# A Minibinder for a GNAT-Family Acetyltransferase

The target is an acetyltransferase of the GNAT family from *Bifidobacterium animalis*; the sequence shown may be one domain of it.

Target sequence: MRHTGHHGERTAWWGRNLQKWIPVSSILRRLIVCEREGTIVSSCVCVIIPNLTRGVRPYAFVENVVTRADARGHGYATACLNHAKALAQQAGCYKMMLLTGSHDPKTLDFYRHAGYSSTDKTAFIQWL

Starting design, a minibinder of 65 residues: MPGSITIFVISYDEDGRIVIRAYDPDNLDEPTAVLTGGDDSPETAAARSLLRRALRFMFGEDEDV

The two are predicted to dock like this:
Amino acid sequence: MRHTGHHGERTAWWGRNLQKWIPVSSILRRLIVCEREGTIVSSCVCVIIPNLTRGVRPYAFVENVVTRADARGHGYATACLNHAKALAQQAGCYKMMLLTGSHDPKTLDFYRHAGYSSTDKTAFIQWL
Amino acid sequence: MPGSITIFVISYDEDGRIVIRAYDPDNLDEPTAVLTGGDDSPETAAARSLLRRALRFMFGEDEDV
């Protein structure tokens, strides 16, 4: 029968569990978290993607923009996106982009106000 | 002004160590604190705790993604 956990082997156990998280947190990936009074209220992920064109300049992709439902409208997601932009600029990125599954006009307007264009490119998705 | 907020940026360095940088949202150029994991110290435990909280917030605890 399965027996899990060796607390006396904490170093090895945590090493294995931390290894499961490394693919999520590569050197090219940054988890950006906004915390207010000990509570996480918004987050996003910024991925720097190497690129051979545009003078060998990378670009950034922003994923998983999340804000607590009861914390919206306070600028927390904007603070996360501002930091993602700063990171992309520091890495020499020539552009940033994101995709949203939302069709809510308020969400779309939020991204437009943050400087993202919804008309410059067309995205295609294929689920596997 | 809203209550005090802190931006945390969680990443791994080239040696595979977790690095957490704290920022004042009004100054994105300089972190106010840097925590680097790499052993079983209390600092490494704090870094792992923040990473777990962030992952739970984004993806849900222990759920397949």

Every structure and every outcome described here is a computational prediction; none was measured in an assay.

## S11R/M58Q

Benchmarked against the starting design, which is the best design so far, the S11R/M58Q candidate is predicted to rank about equally for binding. Binder residue 11 lies in the first strand, where Ser11 rests against target Arg30; Arg11 instead contacts target Leu28. Residue 58 is in the helix. Met58 sits among target Leu31, Ser43, Cys44 and Val45, whereas Gln58 keeps Leu31 and hydrogen-bonds to Ser43 and Asn64. The whole pose also shifts. Perhaps the new polar contacts offset the lost hydrophobic ones. The starting design is retained.

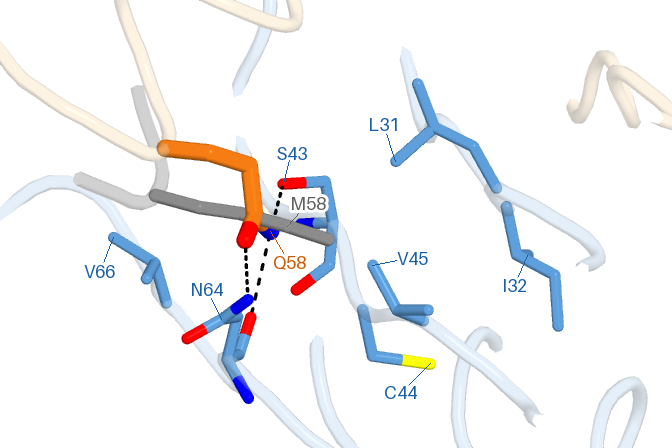
Close-up of M58Q, with the old side chain in gray, the new one in orange and target residues including Leu31, Ser43 and Asn64 in blue. Each close-up shows one of several predicted models, with close polar atoms joined by dashes; a bond that most other predictions lack is treated as absent in the text.

## F8H/S11E

Per the model, F8H/S11E probably enhances recognition of the target. Both binder residues are in the first strand. Phe8 lies against target Glu35 while its backbone pairs with Val33; His8 keeps both contacts and adds a side-chain hydrogen bond to Glu35. Ser11 only touches target Arg30, but Glu11 forms a salt bridge with it. Elsewhere, binder Arg53 gains a hydrogen bond to the backbone of target Gly38. A likely reason is that polar and charged side chains suit charged neighbors better, though the two substitutions are not separated. This candidate becomes the best design so far.

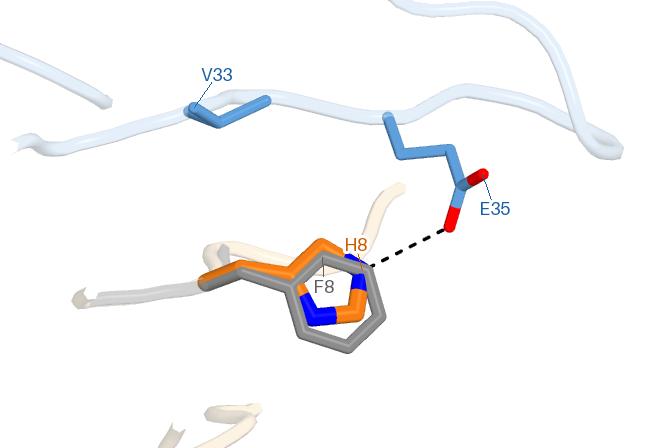
Close-up of F8H beside target Val33 and Glu35.

## S4R/D64W

With S4R/D64W in place, binding to the target is predicted to be about the same as for the best design so far. Binder residue 4, in the loop before the first strand, stays at the fringe of the interface: both Ser4 and Arg4 come only lightly near target Glu35, Arg36 and Glu37. Residue 64, near the end of the chain, has no steady target contact as either Asp or Trp. With so little changed at the interface, a level result is unsurprising. The substitutions are not carried forward.

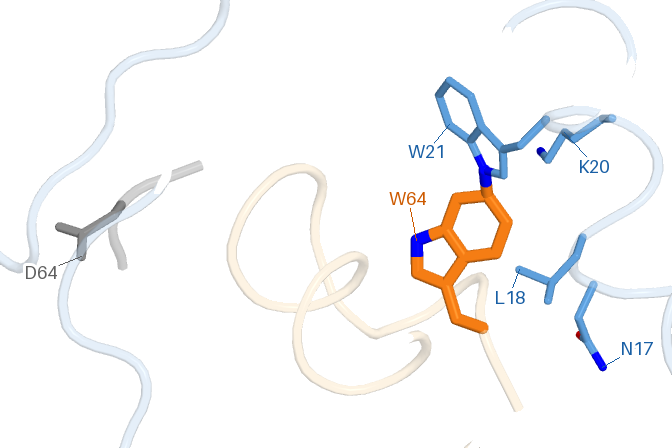
Close-up of D64W, with the old binder laid onto the new pose, near target Asn17, Leu18, Lys20 and Trp21.

## M1S/I5S

Once the M1S/I5S candidate is considered, binding is expected to increase relative to the best design so far. Both binder residues lie in the loop leading into the first strand. Residue 1 has only a marginal contact with target His74, before and after. Ile5 rests against target Cys34, Arg36 and Tyr76; Ser5 gives up Cys34 and keeps the other two. Nearby, binder Ile7 gains contact with Cys80, and His8 with Val33. Possibly a small polar side chain is more at ease beside Arg36 than a greasy one. This candidate becomes the best design so far.

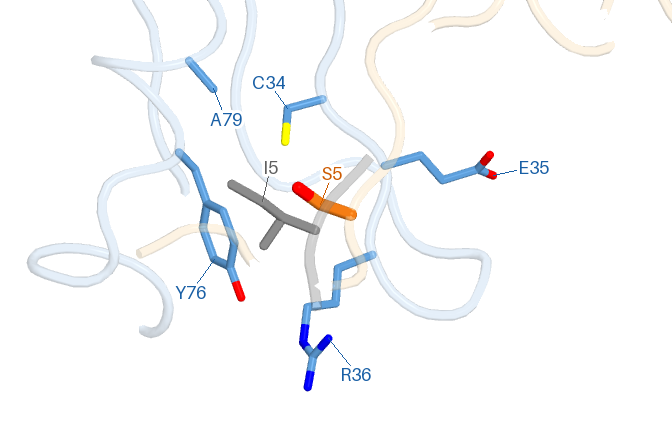
Close-up of I5S near target Cys34, Arg36 and Tyr76.

## V9F/P25S

Benchmarked against the best design so far, the V9F/P25S candidate is predicted to rank far lower for binding. Binder Val9, in the first strand, contacts target Arg30 and His83; Phe9 keeps His83 but trades Arg30 for Ile32. Pro25, in a loop, lies at the margin of target Ala79, and Ser25 loses even that. Binder Met58 gains Cys44, while His8 loses Val33. The larger aromatic ring may be too bulky for this position, but the contacts alone do not account for so large a drop. The substitutions are dropped.

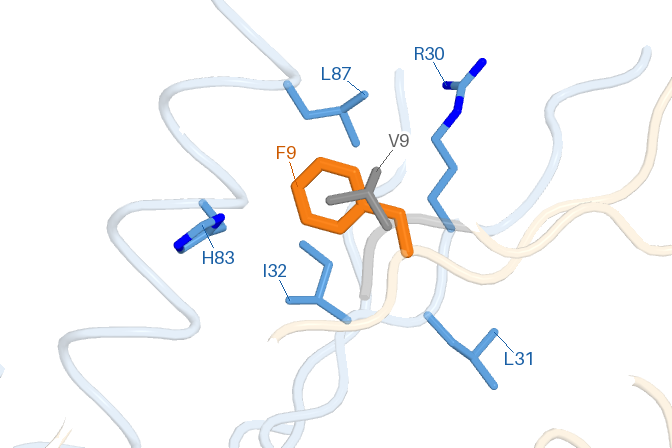
Close-up of V9F near target Arg30, Ile32 and His83.

## P2I/A54I

Per the model, P2I/A54I probably impairs recognition of the target severely. Binder Pro2, in the first loop, lies against target Tyr76 and Ala79; Ile2 keeps Tyr76 but exchanges Ala79 for Gly75. In the helix, Ala54 has only slight contact with target Val33 and Ile40, and the larger Ile54 makes fuller contact with both. Ser5 loses Arg36. Added hydrophobic contact evidently does not guarantee a better prediction; crowding by the bulkier side chains is one possible reason, but the contacts do not settle it. The best design so far is unchanged.

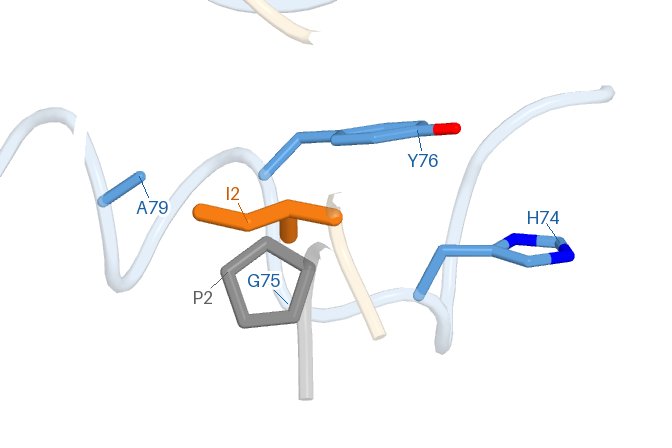
Close-up of P2I near target Gly75, Tyr76 and Ala79.

## P25A/R53W

With P25A/R53W in place, binding to the target is predicted to be far weaker than for the best design so far. Binder Arg53, in the helix, forms a salt bridge with target Glu35, hydrogen-bonds to the backbone of Gly38 and rests against Ile40. Trp53 covers Gly38, Thr39 and Ile40 but has no charge to offer Glu35. Ala25 keeps the slight contact of Pro25 with target Ala79 and adds one with His83. The pose shifts as well. Loss of the charge pairing probably contributes, though P25A is not ruled out. The substitutions are not kept.

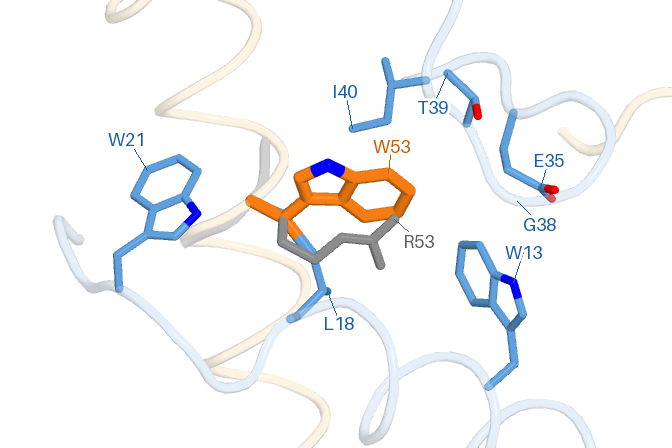
Close-up of R53W, with the old binder laid onto the new pose, near target Glu35, Gly38 and Ile40.

## L28H/A45R

Once the L28H/A45R candidate is considered, binding is expected to increase relative to the best design so far. Binder residue 28 is in a loop, and both Leu28 and His28 lie against target Asn82, His83 and Ala86. With His28, the residue's own backbone also hydrogen-bonds to target Gln90. Residue 45, in the helix, has no steady target contact as Ala or Arg. Histidine's polarity may suit Asn82 and His83 better than leucine does, but a contribution from A45R cannot be excluded. This candidate becomes the best design so far.

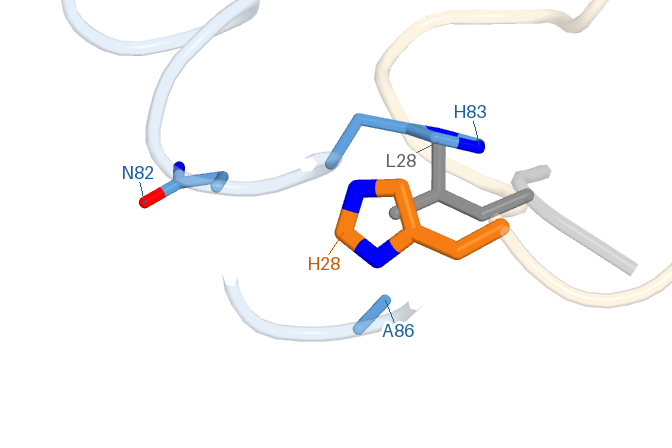
Close-up of L28H beside target Asn82, His83 and Ala86.

## I7L/H28W

Benchmarked against the best design so far, the I7L/H28W candidate is predicted to rank lower for binding. Binder Ile7, in the first strand, touches target Cys34, Ala79, Cys80 and His83; Leu7 retains only the first two. In the loop, Trp28 keeps His83 but loses Asn82, Ala86 and the backbone hydrogen bond to Gln90. New contacts appear elsewhere: Ser1 with His74, Arg52 with Trp14 and Glu61 with Trp13. They apparently do not make up for the losses at both substituted positions. The best design so far stays.

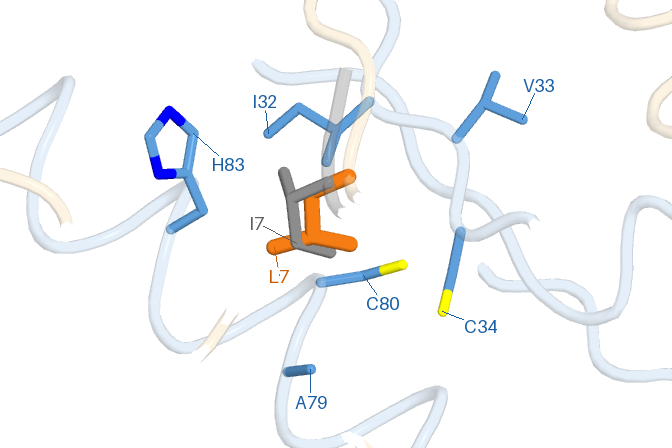
Close-up of I7L near target Cys34, Ala79, Cys80 and His83.

## S4D/F57K

Per the model, S4D/F57K probably impairs recognition of the target severely. Binder Asp4 replaces a hydrogen bond to target Arg36 with a salt bridge. Phe57, in the helix, lies across target Ile40, Val41, Ser42, Ser43, Val66, Thr67 and Arg68; Lys57 loses that contact and places a positive charge close to Arg68. The pose shifts, Leu51 loses Leu18 and Trp21, and Arg53 loses its salt bridge with Glu35. Charge repulsion and lost aromatic contact at position 57 are the likelier causes. Neither substitution is carried forward.

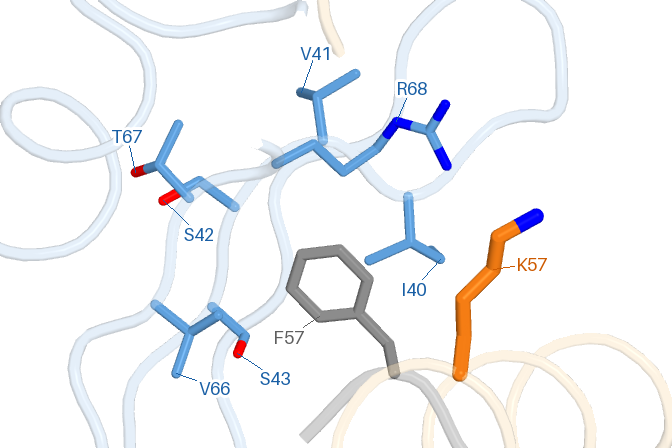
Close-up of F57K among target residues including Ile40, Val66 and Arg68.

## M58S/E61W

With M58S/E61W in place, binding to the target is predicted to be about the same as for the best design so far. In the binder's helix, Ser58 gives up Met58's contacts with target Leu31, Ser43, Cys44 and Val45 for a hydrogen bond to Ser43. In the loop beyond, Glu61 has no steady partner, whereas Trp61 rests against Trp13, Trp14 and Asn17. The new aromatic contact may compensate for the smaller side chain at 58. The substitutions are set aside.

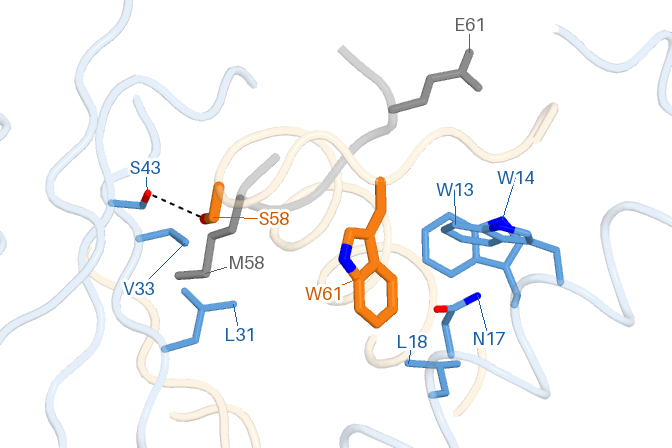
Close-up of M58S and E61W near target Trp13, Trp14, Asn17 and Ser43.

## Y12L/Y23L

Once the Y12L/Y23L candidate is considered, binding is expected to decrease greatly relative to the best design so far. Binder Tyr12, at the end of the first strand, contacts target Trp21 and Ile22; Leu12 keeps Ile22 but swaps Trp21 for Ser25. In the second strand, both Tyr23 and Leu23 touch His83. His28 loses its contacts with Asn82, His83 and Ala86. Losing tyrosine's aromatic ring beside Trp21 may matter, but Y23L could also contribute. The best design so far remains in place.

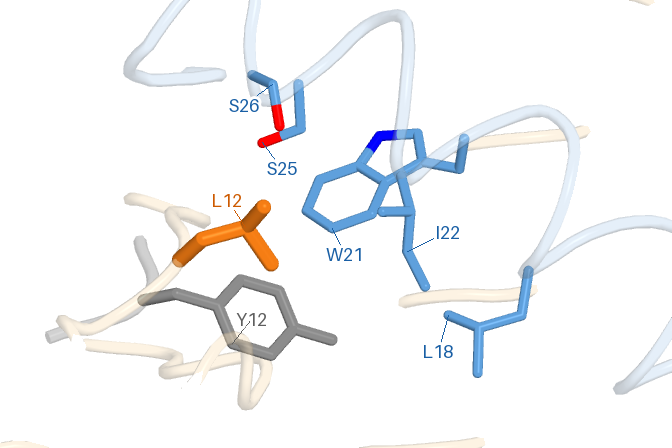
Close-up of Y12L near target Trp21, Ile22 and Ser25.

## T6R/L55Y

Benchmarked against the best design so far, the T6R/L55Y candidate is predicted to rank lower for binding. Binder residue 6, in the first strand, keeps its backbone pairing with target Glu35 as either Thr or Arg. In the helix, Leu55 lies against target Trp14 and Leu18, while Tyr55 has no steady contact. Tyr12 loses Trp21, Leu51 loses Leu18 and Arg53 loses Ile40, though Tyr12's backbone gains a hydrogen bond to Ser26. The lost hydrophobic contact at 55 is a plausible reason. Neither substitution is retained.

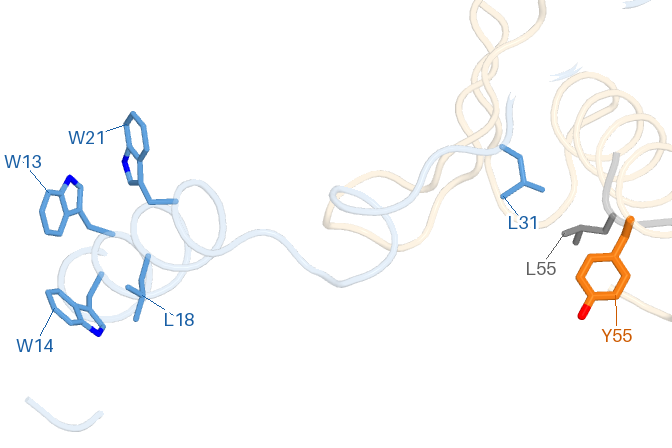
Close-up of L55Y near target Trp14 and Leu18.

## Y12R/F57G

Per the model, Y12R/F57G probably impairs recognition of the target severely. Binder Arg12 loses target Trp21 and Ile22, coming only marginally near Ser26 and Ile27. Gly57 has no side chain to replace Phe57's broad contact from Ile40 to Arg68. Leu51 also loses Trp21, and Arg53 loses both Glu35 and Ile40. The loss of two aromatic side chains probably explains much of the drop, without showing which counts for more. The best design so far is unchanged.

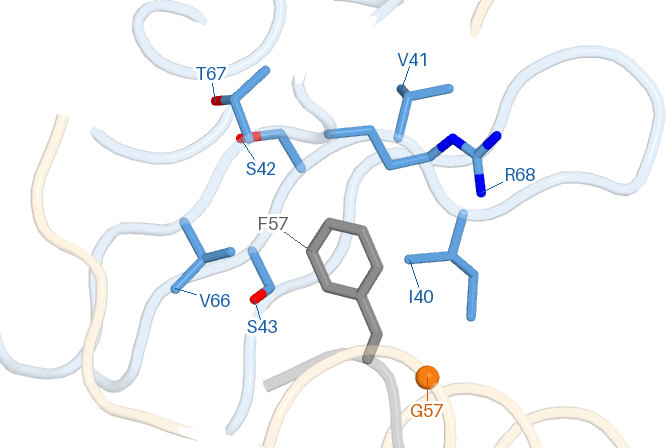
Close-up of F57G among target residues including Ile40, Ser43, Val66 and Arg68.

## E11G/E61D

With E11G/E61D in place, binding to the target is predicted to be about the same as for the best design so far. Binder Gly11 gives up the salt bridge to target Arg30 and has only slight contact with Arg29 and Arg30. Asp61, unlike Glu61, forms a salt bridge with Arg10. One charge pairing may simply stand in for the other. The substitutions are not carried forward.

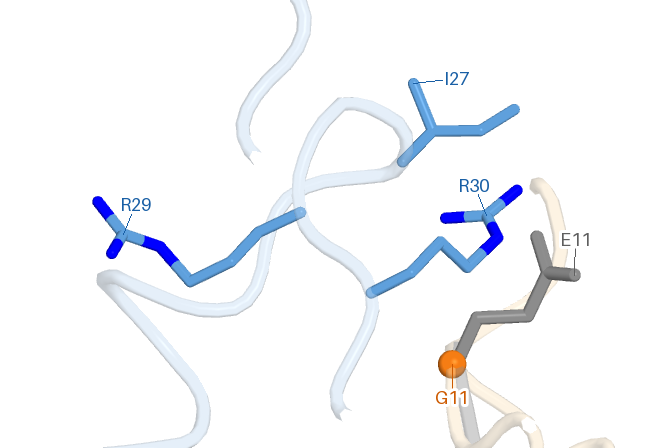
Close-up of E11G near target Ile27, Arg29 and Arg30.

## L55I/M58F

Once the L55I/M58F candidate is considered, binding is expected to decrease greatly relative to the best design so far. Binder Ile55 keeps Leu55's contacts with target Trp14 and Leu18. Phe58 retains only Leu31 of Met58's four partners, losing Ser43, Cys44 and Val45. Ser5 loses Arg36, and both Tyr12 and Leu51 lose Trp21. The rigid ring at 58 may fit poorly, but L55I is not cleared by its unchanged contacts. Both substitutions are dropped.

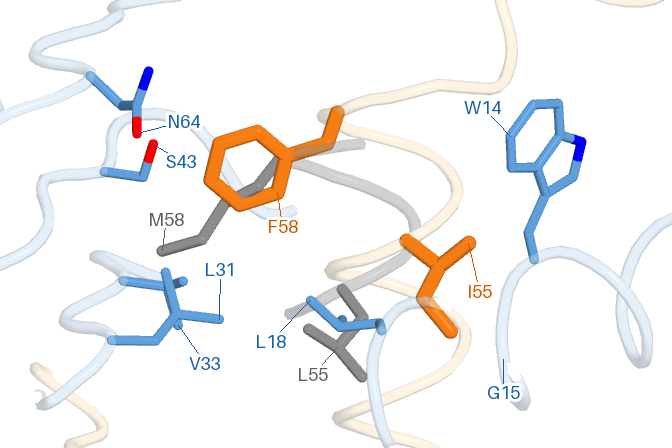
Close-up of M58F and L55I near target Trp14, Leu18, Leu31 and Ser43.

## R52N/R53E

Benchmarked against the best design so far, the R52N/R53E candidate is predicted to rank lower for binding. Binder Arg52 has only slight contact with target Trp14 and Leu18, and Asn52 has none. Glu53 still touches Ile40 but loses the salt bridge to Glu35 and the hydrogen bond to Gly38's backbone. Ser5 loses Arg36, and Leu51 loses Trp21. Reversing the charge opposite Glu35 is a likely reason. The best design so far stays.

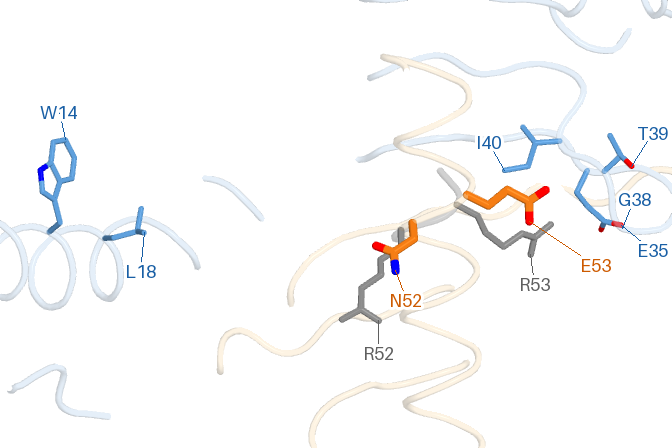
Close-up of R53E and R52N near target Trp14, Glu35, Gly38 and Ile40.

## R53Q/L55M

Per the model, R53Q/L55M probably impairs recognition of the target. Binder Gln53 is left with slight contact to target Gly38 and Ile40, without the salt bridge to Glu35. Met55 keeps Trp14 but loses Leu18. Ser1 gains a backbone pairing with His74, yet Ser5 loses Arg36, and Tyr12 and Leu51 lose Trp21. Gln53's lack of charge may contribute, alongside the poorer contact at 55. Neither substitution is kept.

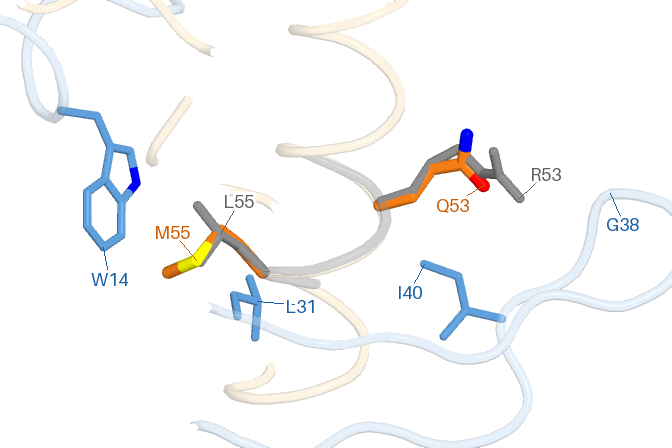
Close-up of L55M and R53Q, with the old binder laid onto the new pose, near target Trp14, Gly38 and Ile40.

## The Best Design Overall

The best design overall is the L28H/A45R candidate, which also carries F8H/S11E and M1S/I5S. It is predicted to rank far higher for binding than the starting design.

Final design: SPGSSTIHVIEYDEDGRIVIRAYDPDNHDEPTAVLTGGDDSPETRAARSLLRRALRFMFGEDEDV

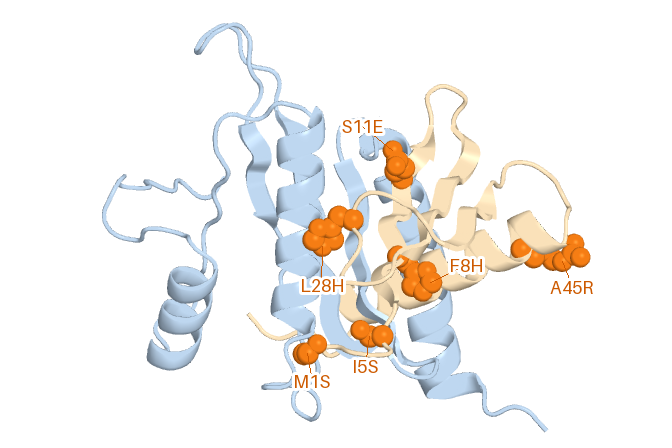
The whole final complex, with the target in pale blue, the binder in pale orange and the side chains that differ from the start as orange spheres.

## What This Target Wants from a Binder

The predictions favor a binder whose first strand pairs with the target strand around Leu31, Val33 and Glu35, and whose helix supplies both hydrophobic contact and positive charge. Because every candidate joins two substitutions, these lessons are inferences rather than isolated effects.

In the helix, position 57 favors a large aromatic side chain: Lys and Gly both accompany large predicted losses. Position 53 favors Arg, facing target Glu35; Trp, Glu and Gln all fare worse. Position 55 favors Leu against Trp14 and Leu18, since Tyr, Ile and Met all appear in weaker candidates. Position 58 is more tolerant: Met, Gln and Ser appear in designs of similar rank, while Phe is best avoided.

In the first strand, Tyr is favored at 12, near Trp21 and Ile22, over Leu or Arg. Val at 9 and Ile at 7 are preferred to the bulkier Phe and to Leu, respectively. Polar side chains look suitable at 5 and 8, near Arg36 and Glu35. Glu at 11 can pair with Arg30, but Gly there, alongside E61D, ranks about level, so that salt bridge may be replaceable.

In the loops, His at 28 is favored over Trp, and probably over Leu, beside Asn82 and His83. Pro at 2 appears safer than Ile. Overall, the predictions favor matching charge and polarity to the neighboring target residues, keeping the helix's aromatic and hydrophobic contacts, and not assuming that a bigger side chain binds better.